# Minibinder design against an Aeromonas phage tail protein

Target, a phage tail protein from Aeromonas (possibly one domain of it): MTEPHIDSRTIKLRTPRGLESDVTVRALTALQLFDYQTYLADVEWPAQPPEGDDKAAHKYTLQVQRVVYELNATMAAFGLQYLHPAESIEEVKARVIRSYPLPDHIMRLALAVKELSGLAQPLAAEEEKTAQEGDAKEPADPKKA

Starting binder: SRRRRFLRALLDIARSLIDFLYFFGDDNPVLPPARSVFRRLSYYYRGGHDGRFDDREYRRLLRAFPSLIDDIRRSQERR

Predicted structure:
Amino acid sequence: MTEPHIDSRTIKLRTPRGLESDVTVRALTALQLFDYQTYLADVEWPAQPPEGDDKAAHKYTLQVQRVVYELNATMAAFGLQYLHPAESIEEVKARVIRSYPLPDHIMRLALAVKELSGLAQPLAAEEEKTAQEGDAKEPADPKKA
Amino acid sequence: SRRRRFLRALLDIARSLIDFLYFFGDDNPVLPPARSVFRRLSYYYRGGHDGRFDDREYRRLLRAFPSLIDDIRRSQERR
Repeated sequence: MTEPHIDSRTIKLRTPRGLESDVTVRALTALQLFDYQTYLADVEWPAQPPEGDDKAAHKYTLQVQRVVYELNATMAAFGLQYLHPAESIEEVKARVIRSYPLPDHIMRLALAVKELSGLAQPLAAEEEKTAQEGDAKEPADPKKA
Repeated sequence: SRRRRFLRALLDIARSLIDFLYFFGDDNPVLPPARSVFRRLSYYYRGGHDGRFDDREYRRLLRAFPSLIDDIRRSQERR
């Protein structure tokens, strides 16, 4: 019996007190990709804040941050589901959230799964093009003191 | 610093939203404004210009996210 033809990546995670673990995530299968698409179709975004209310807009940003956390936790759960084949995706997601309480850990796992699955944009190149375009808006004249 | 942590958090949100928008279509009309927000955040955070990130720009970015999310919601509903 051959191993599945699926890309994987091992991520080293550290807590502030130095506890370390290695976590191996896999790319999404086609079925998991369809299931993730179903999840995304059902995402509920926070209600729009009133215009001109900066406090409400800030709270909205925090609410969006929570939604993005949930998107990433679900992605990480799909990438780790192979370790828990008898669990539903919701059970794996709950396990992931309990196991990796630092939000940065969840985001790193999710990014790895997205990269392996061809779902992450190659933002390093885009980021450089974006920075060049943005710099034209803020002309500092380095030749004049 | 608190300002850099905030910029980092917003940058991470913008990256996730761009990936999310690509999931719904490669020609999604919300991608250019989402990339514009990402470019501006990258200018301040990665470009080392966080000293130019004042209260006016902070409020501008706070308003940009609800607009992007509303566009995402409409994109999902057109499906």

All structures and outcomes here are model predictions, and none has been measured in an experiment.

## 1. D19M/Y43K/R46K

Put simply, D19M/Y43K/R46K is predicted to make the binder hold the target less tightly. In the starting design, D19 on helix 1 forms a salt bridge with target K114 and a hydrogen bond to the backbone of target Q121. On helix 2, Y43 rests against target E138 and R46 pairs with target E127.

The model cannot place the variant with confidence, so its contacts are unknown. Methionine has no charge to offer K114, which is a plausible cause. The starting design remains the current lead.

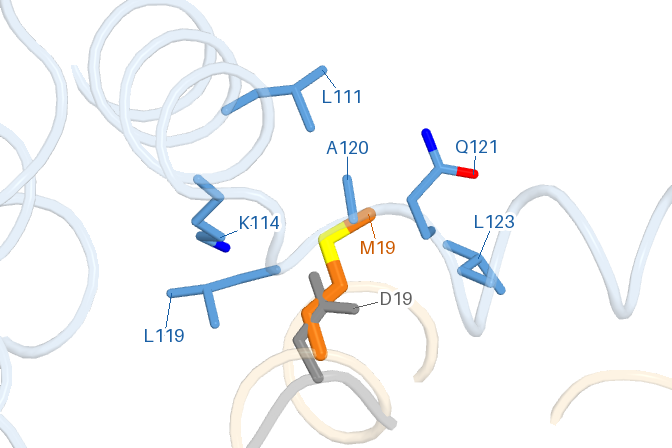
Binder mutation D19M near target K114, A120 and Q121, with the old side chain in gray, the new one in orange and target residues in blue. Only one of the repeated predictions is pictured each time, with dashes for its possible hydrogen bonds; some don't hold up in repeat predictions, and the text doesn't count them.

## 2. R35K/R46K

The R35K/R46K variant is a keeper, with better predicted binding. Both helix 2 positions stay positive. R35 only grazes target Q121 and E126, whereas K35 packs against them. K46 retains the salt bridge to target E127 and adds packing there.

The slimmer lysines may settle more easily against this acidic stretch. The result also suggests that R46K alone does not explain variant 1. Both mutations enter the current lead.

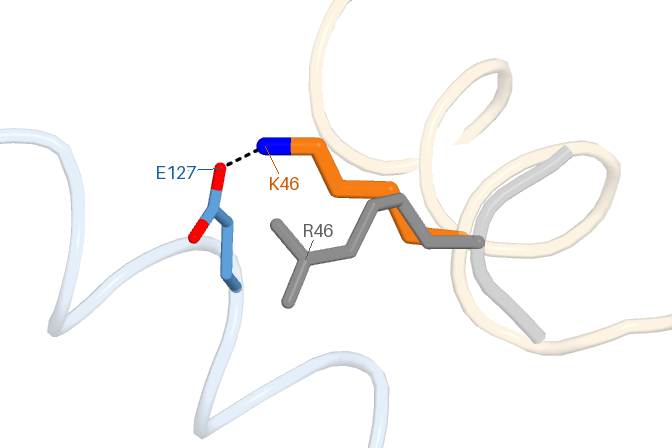
Binder mutation R46K beside target E127.

## 3. F20Y/F38H/Q76H

Between the current lead and the F20Y/F38H/Q76H variant, the better predicted binder is the variant. On helix 1, F20 lies against target L40, W45 and L71. Y20 keeps L40 and W45 and adds a hydrogen bond to W45. On helix 2, H38 retains the phenylalanine's packing on target L123 and E126, trading contact with E127 for a hydrogen bond to E126. On helix 3, H76 gives up the glutamine's hydrogen bonds to target W45 and the L40 backbone.

The pose shifts, and binder R15 gains a salt bridge to target E126. Rings that both pack and hydrogen-bond may outweigh the losses, though no mutation is tested alone. All three are carried forward.

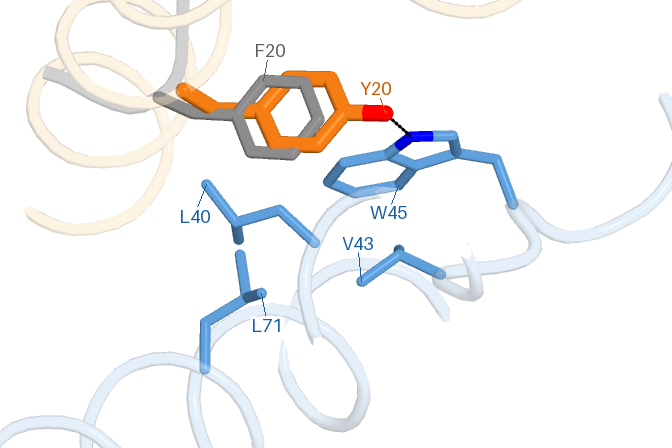
Binder mutation F20Y among target L40, V43, W45 and L71.

## 4. D12P/F23Q/G25L

The model suggests that D12P/F23Q/G25L leaves affinity far lower than before. In the current lead, D12 packs on target M107, close to the like-charged D104. F23 covers target L33, Y36, Q37, L40 and L119, while loop residue G25 makes no lasting contact.

No reliable pose emerges. Proline removes the charge repulsion but probably disrupts helix 1, and leucine may restrict the loop. The effect of F23Q cannot be separated from theirs. The current lead stands.

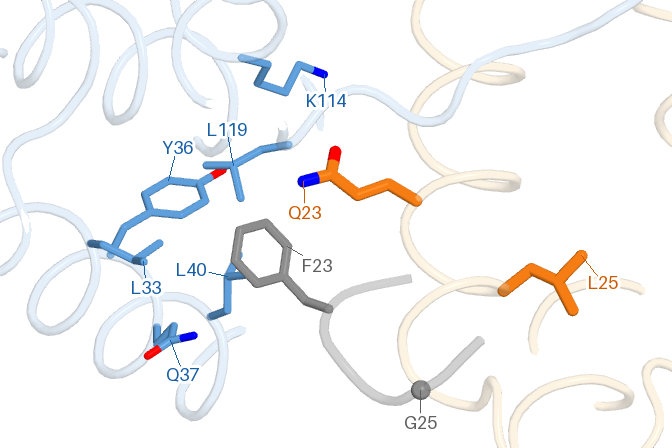
Binder mutations F23Q and G25L, overlaid on the earlier pose, near target L33, Y36, L40 and L119.

## 5. R15P/S16G/Y20F

When R15P/S16G/Y20F is introduced into the current lead, predicted binding is greatly weakened. R15 packs on target L111 and L123, hydrogen-bonds to the Q121 backbone and pairs with E126, and P15 does none of this. S16 touches target V68 and hydrogen-bonds to N72, whereas G16 just brushes K114. F20 regains target L71 but cannot make the hydrogen bond to W45.

The pose shifts. Adjacent proline and glycine probably destabilize helix 1 as well as removing contacts. The variant is discarded.

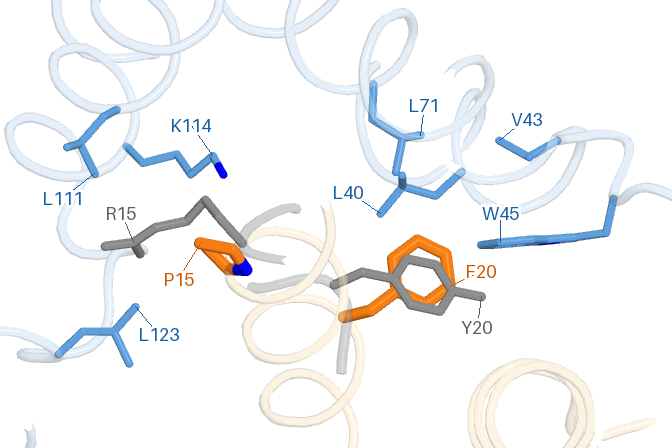
Binder mutations Y20F and R15P with target L40, W45, L71, L111 and L123.

## 6. F6L/L10I/F65E

In short, F6L/L10I/F65E is expected to loosen the binder's grip considerably. The original residues only skim the target: F6 at H58, L10 at T61, and F65 at Y60 and T61. None of the replacements holds a steady contact, and the binder adopts a different pose.

Such light contacts hardly explain the loss. These hydrophobic residues may support packing between helices 1 and 3, where glutamate would fit poorly. The current lead is unchanged.

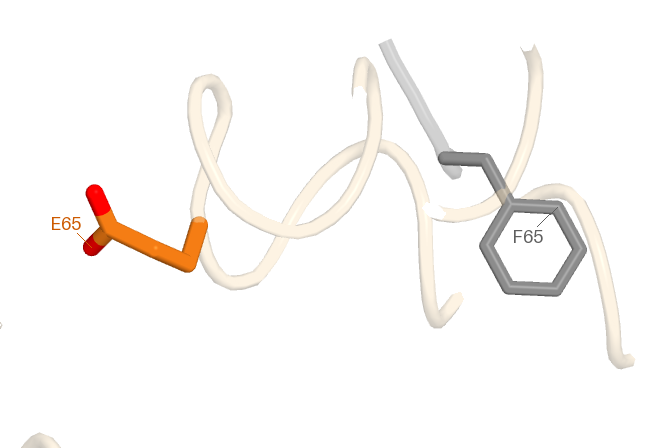
Binder mutation F65E, with the earlier binder overlaid on the new pose and no target residue near enough to draw.

## 7. D19S/R56K/R59W

The D19S/R56K/R59W variant is one to drop, as its predicted binding is much worse. S19 still touches target K114 but lacks the aspartate's salt bridge and its hydrogen bond to the Q121 backbone. On helix 3, W59 packs on target D54 and H58 but cannot replace the arginine's salt bridge to D54. Neither residue at binder position 56 engages the target.

The pose shifts, and binder R15 also loses its bond to Q121. Removing charge pairs at separate parts of the interface probably accounts for the decline.

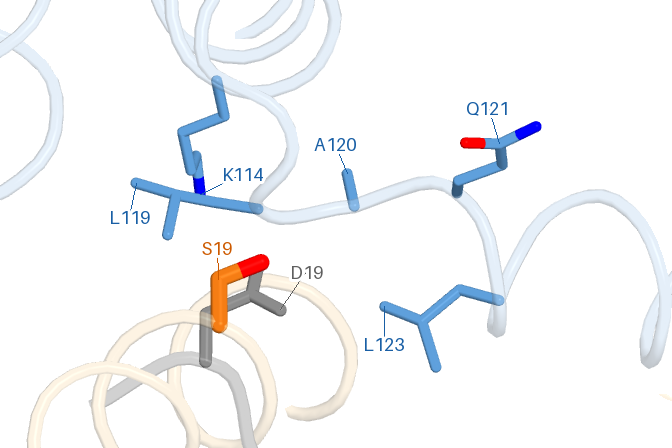
Binder mutation D19S near target K114, A120 and Q121.

## 8. D19S/K35Q/H38S

Of the current lead and the D19S/K35Q/H38S variant, the current lead is by far the better predicted binder and stays. Here S19 hydrogen-bonds to target K114, but the salt bridge and the bond to Q121 are again missing. Q35 leaves target Q121 and scarcely reaches E126. S38 loses the histidine's contacts with target L123 and E126.

All three mutations loosen the same region, and the pose shifts. A neutral hydrogen bond to K114 appears insufficient to compensate.

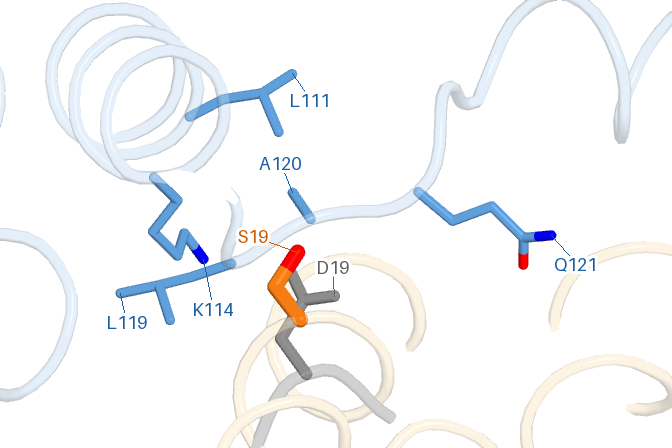
Binder mutation D19S with target L111, K114 and Q121.

## 9. Y44G/P66L/I69L

According to the model, Y44G/P66L/I69L leaves affinity much lower. On helix 3, P66 packs on target P49 and Y60, and its backbone hydrogen-bonds to Q48. L66 keeps only Y60. L69 preserves the isoleucine's contacts with target W45 and Y60 and adds V64. Binder position 44 makes no steady contact either way, though glycine may weaken helix 2.

In the shifted pose, binder Y20 loses its hold on target W45. Detaching from W45 and the nearby loop may explain the result. Nothing is carried forward.

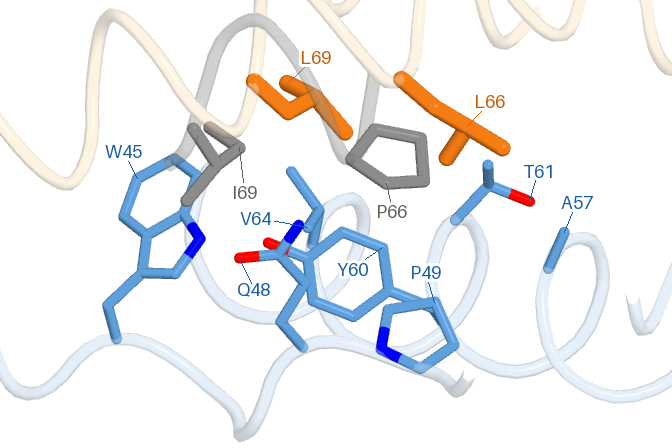
Binder mutations I69L and P66L near target W45, Q48, P49, Y60 and V64.

## 10. D19Y/R59N

With D19Y/R59N in the current lead, computed binding is sharply weakened. The mutations neutralize the binder's partners for target K114 and D54, respectively.

The pose is too uncertain to read new contacts from. As in variant 7, the loss of both salt bridges is a likely cause, and a bulky tyrosine may also fit badly beside K114. The current lead is retained.

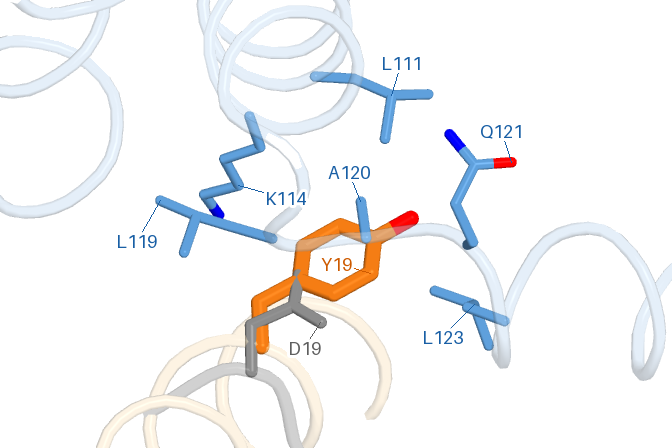
Binder mutation D19Y near target K114, L119, A120 and Q121.

## 11. R40V/R56Y/P66Y

Simply put, R40V/R56Y/P66Y makes the modelled binding much less tight. Binder positions 40 and 56 have no stable target contact before or after. Y66 packs on target Q48 and Y60 but loses the proline's contact with P49 and its backbone hydrogen bond to Q48. Binder Y20 also loses its hydrogen bond to target W45.

The large ring may keep helix 3 from seating against the target loop, although the other mutations could affect the fold. The variant is set aside.

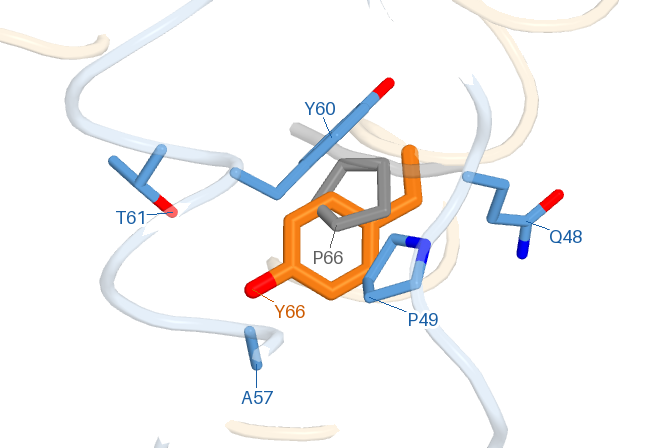
Binder mutation P66Y beside target Q48, P49 and Y60.

## 12. Y22R/I69M/D70G

The Y22R/I69M/D70G variant is predicted to bind worse and is dropped. R22 packs on target Q121, as the tyrosine does. M69 keeps target W45 and Y60 and adds V64. G70 replaces the aspartate's packing on target Q48 with a backbone hydrogen bond.

These local changes do not explain the decline. The cost may lie along helix 1, where binder I18 and D19 both lose contact with target Q121.

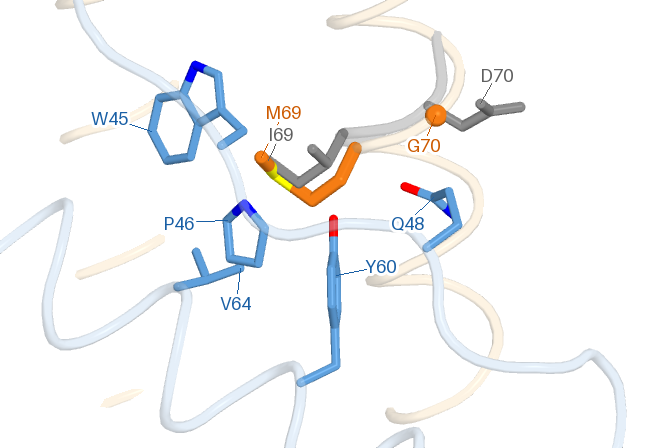
Binder mutations I69M and D70G near target W45, Q48, Y60 and V64.

## 13. R15W/D19E/I69V

Comparing the current lead with the R15W/D19E/I69V variant, the model strongly favors the current lead, which is kept. W15 exchanges all the arginine's contacts for packing on target E127. E19 preserves the salt bridge to target K114 but not the hydrogen bond to the Q121 backbone. The smaller V69 holds target W45 but loses Y60.

The pose shifts. Keeping the charge at binder position 19 does not rescue this combination, perhaps because both R15 and D19 are no longer there to bond to Q121.

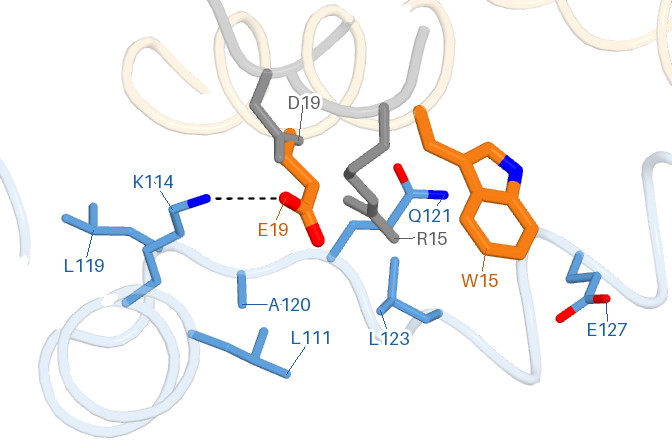
Binder mutations R15W and D19E with target K114, Q121, L123 and E127.

## 14. A9R/F23Q/D70G

The model indicates that A9R/F23Q/D70G leaves affinity higher than before. R9, like the alanine, only grazes target Q65. Q23 retains just target L40 from the phenylalanine's broad patch. G70 again makes a backbone hydrogen bond to target Q48, while binder I69 gains target V64 and binder R73 gains A47.

Removing the side chain at position 70 may let helix 3 sit closer to the target loop. However, D70G also appears in variant 12, so it does not guarantee a gain. F23 proves dispensable here, which points toward D12P or G25L as the problem in variant 4. All three mutations join the current lead.

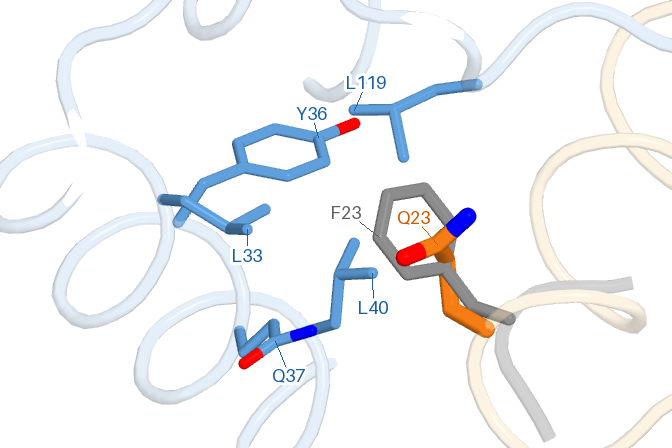
Binder mutation F23Q near target L33, Y36, Q37, L40 and L119.

## 15. F6M/Y22F/I69V

Introducing F6M/Y22F/I69V into the current lead greatly weakens predicted binding. F6 packs on target H58, which M6 hardly reaches. F22 loses the tyrosine's contact with target Q121, and V69 loses the isoleucine's contacts with target W45, Y60 and V64.

The pose shifts, breaking the links from binder R59 to target D54 and from binder G70 to target Q48. As in variant 13, valine may be too small to anchor helix 3. The variant is not kept.

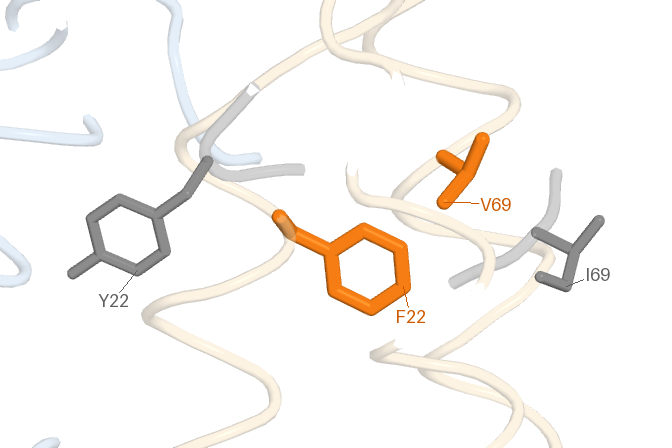
Binder mutations I69V and Y22F, with the earlier binder overlaid on the new pose and no target residue near enough to draw.

## 16. F24Y/P66I

Put simply, F24Y/P66I is predicted to leave the binder holding about as tightly as before. Y24 makes only slight contact with target L40, where the phenylalanine packs. I66 keeps target P49, Y60 and the backbone hydrogen bond to Q48, and adds A57. The pose shifts, with gains and losses elsewhere.

Unlike leucine and tyrosine in variants 9 and 11, isoleucine preserves the grip on the target loop, which may be why it is tolerated. With no clear gain, the current lead stays.

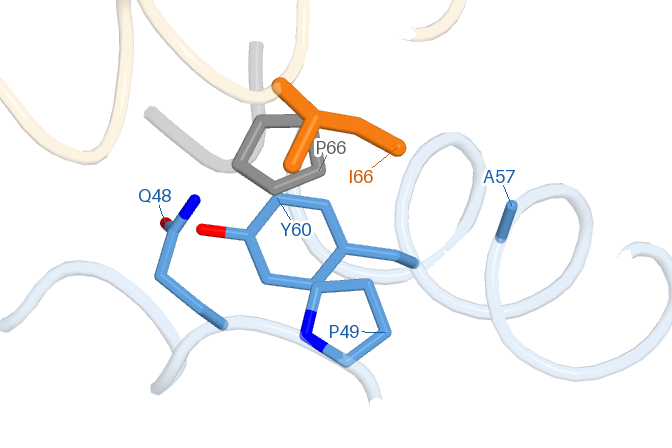
Binder mutation P66I among target Q48, P49, A57 and Y60.

## 17. R40W/I69W

The R40W/I69W variant is dropped, with far worse predicted binding. Binder R40 has no steady target contact, while I69 fits against target W45, Y60 and V64.

The model finds no dependable pose for the variant. Tryptophan is probably too large for the space at position 69, though an effect of R40W cannot be excluded.

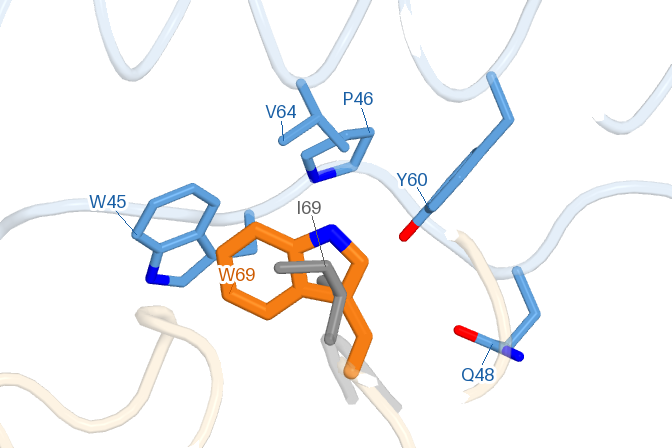
Binder mutation I69W, overlaid on the earlier pose, near target W45, Y60 and V64.

## Final design and what the target favors

The best design is variant 14, which carries A9R/F20Y/F23Q/R35K/F38H/R46K/D70G/Q76H. It is predicted to bind far better than the starting design, and its interface is modelled with confidence.

Final binder: SRRRRFLRRLLDIARSLIDYLYQFGDDNPVLPPAKSVHRRLSYYYKGGHDGRFDDREYRRLLRAFPSLIGDIRRSHERR

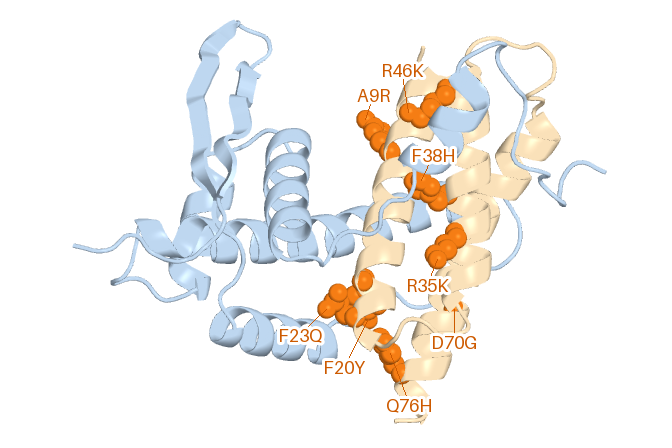
The final complex, with the target in pale blue, the binder in pale orange and side chains that differ from the start as orange spheres.

Helices 1 and 3 carry most of the interface. Because mutations always come in groups, the preferences at single positions are inferences.

On helix 1, the predictions favor aspartate at position 19, pairing with target K114, and arginine at 15, with both bonding to the target's Q121 backbone. Every variant that replaces either does worse. Position 20 suits tyrosine, which packs among target L40, W45 and L71 and hydrogen-bonds to W45. Position 23 need not be aromatic. Helix 2 contributes less in the final model, mainly H38 against target L123.

On helix 3, the predictions favor arginine at 59, which joins binder R63 in pairing with target D54. Position 69 prefers isoleucine against target W45, Y60 and V64, as variants with valine, leucine, methionine or tryptophan all fall behind. Proline or isoleucine at 66 and glycine at 70 allow backbone hydrogen bonds to target Q48.

The predictions argue against neutralizing the charges at binder positions 19 and 59, putting proline into helix 1, placing large rings at 66 or 69, and adding a charge at hydrophobic position 65.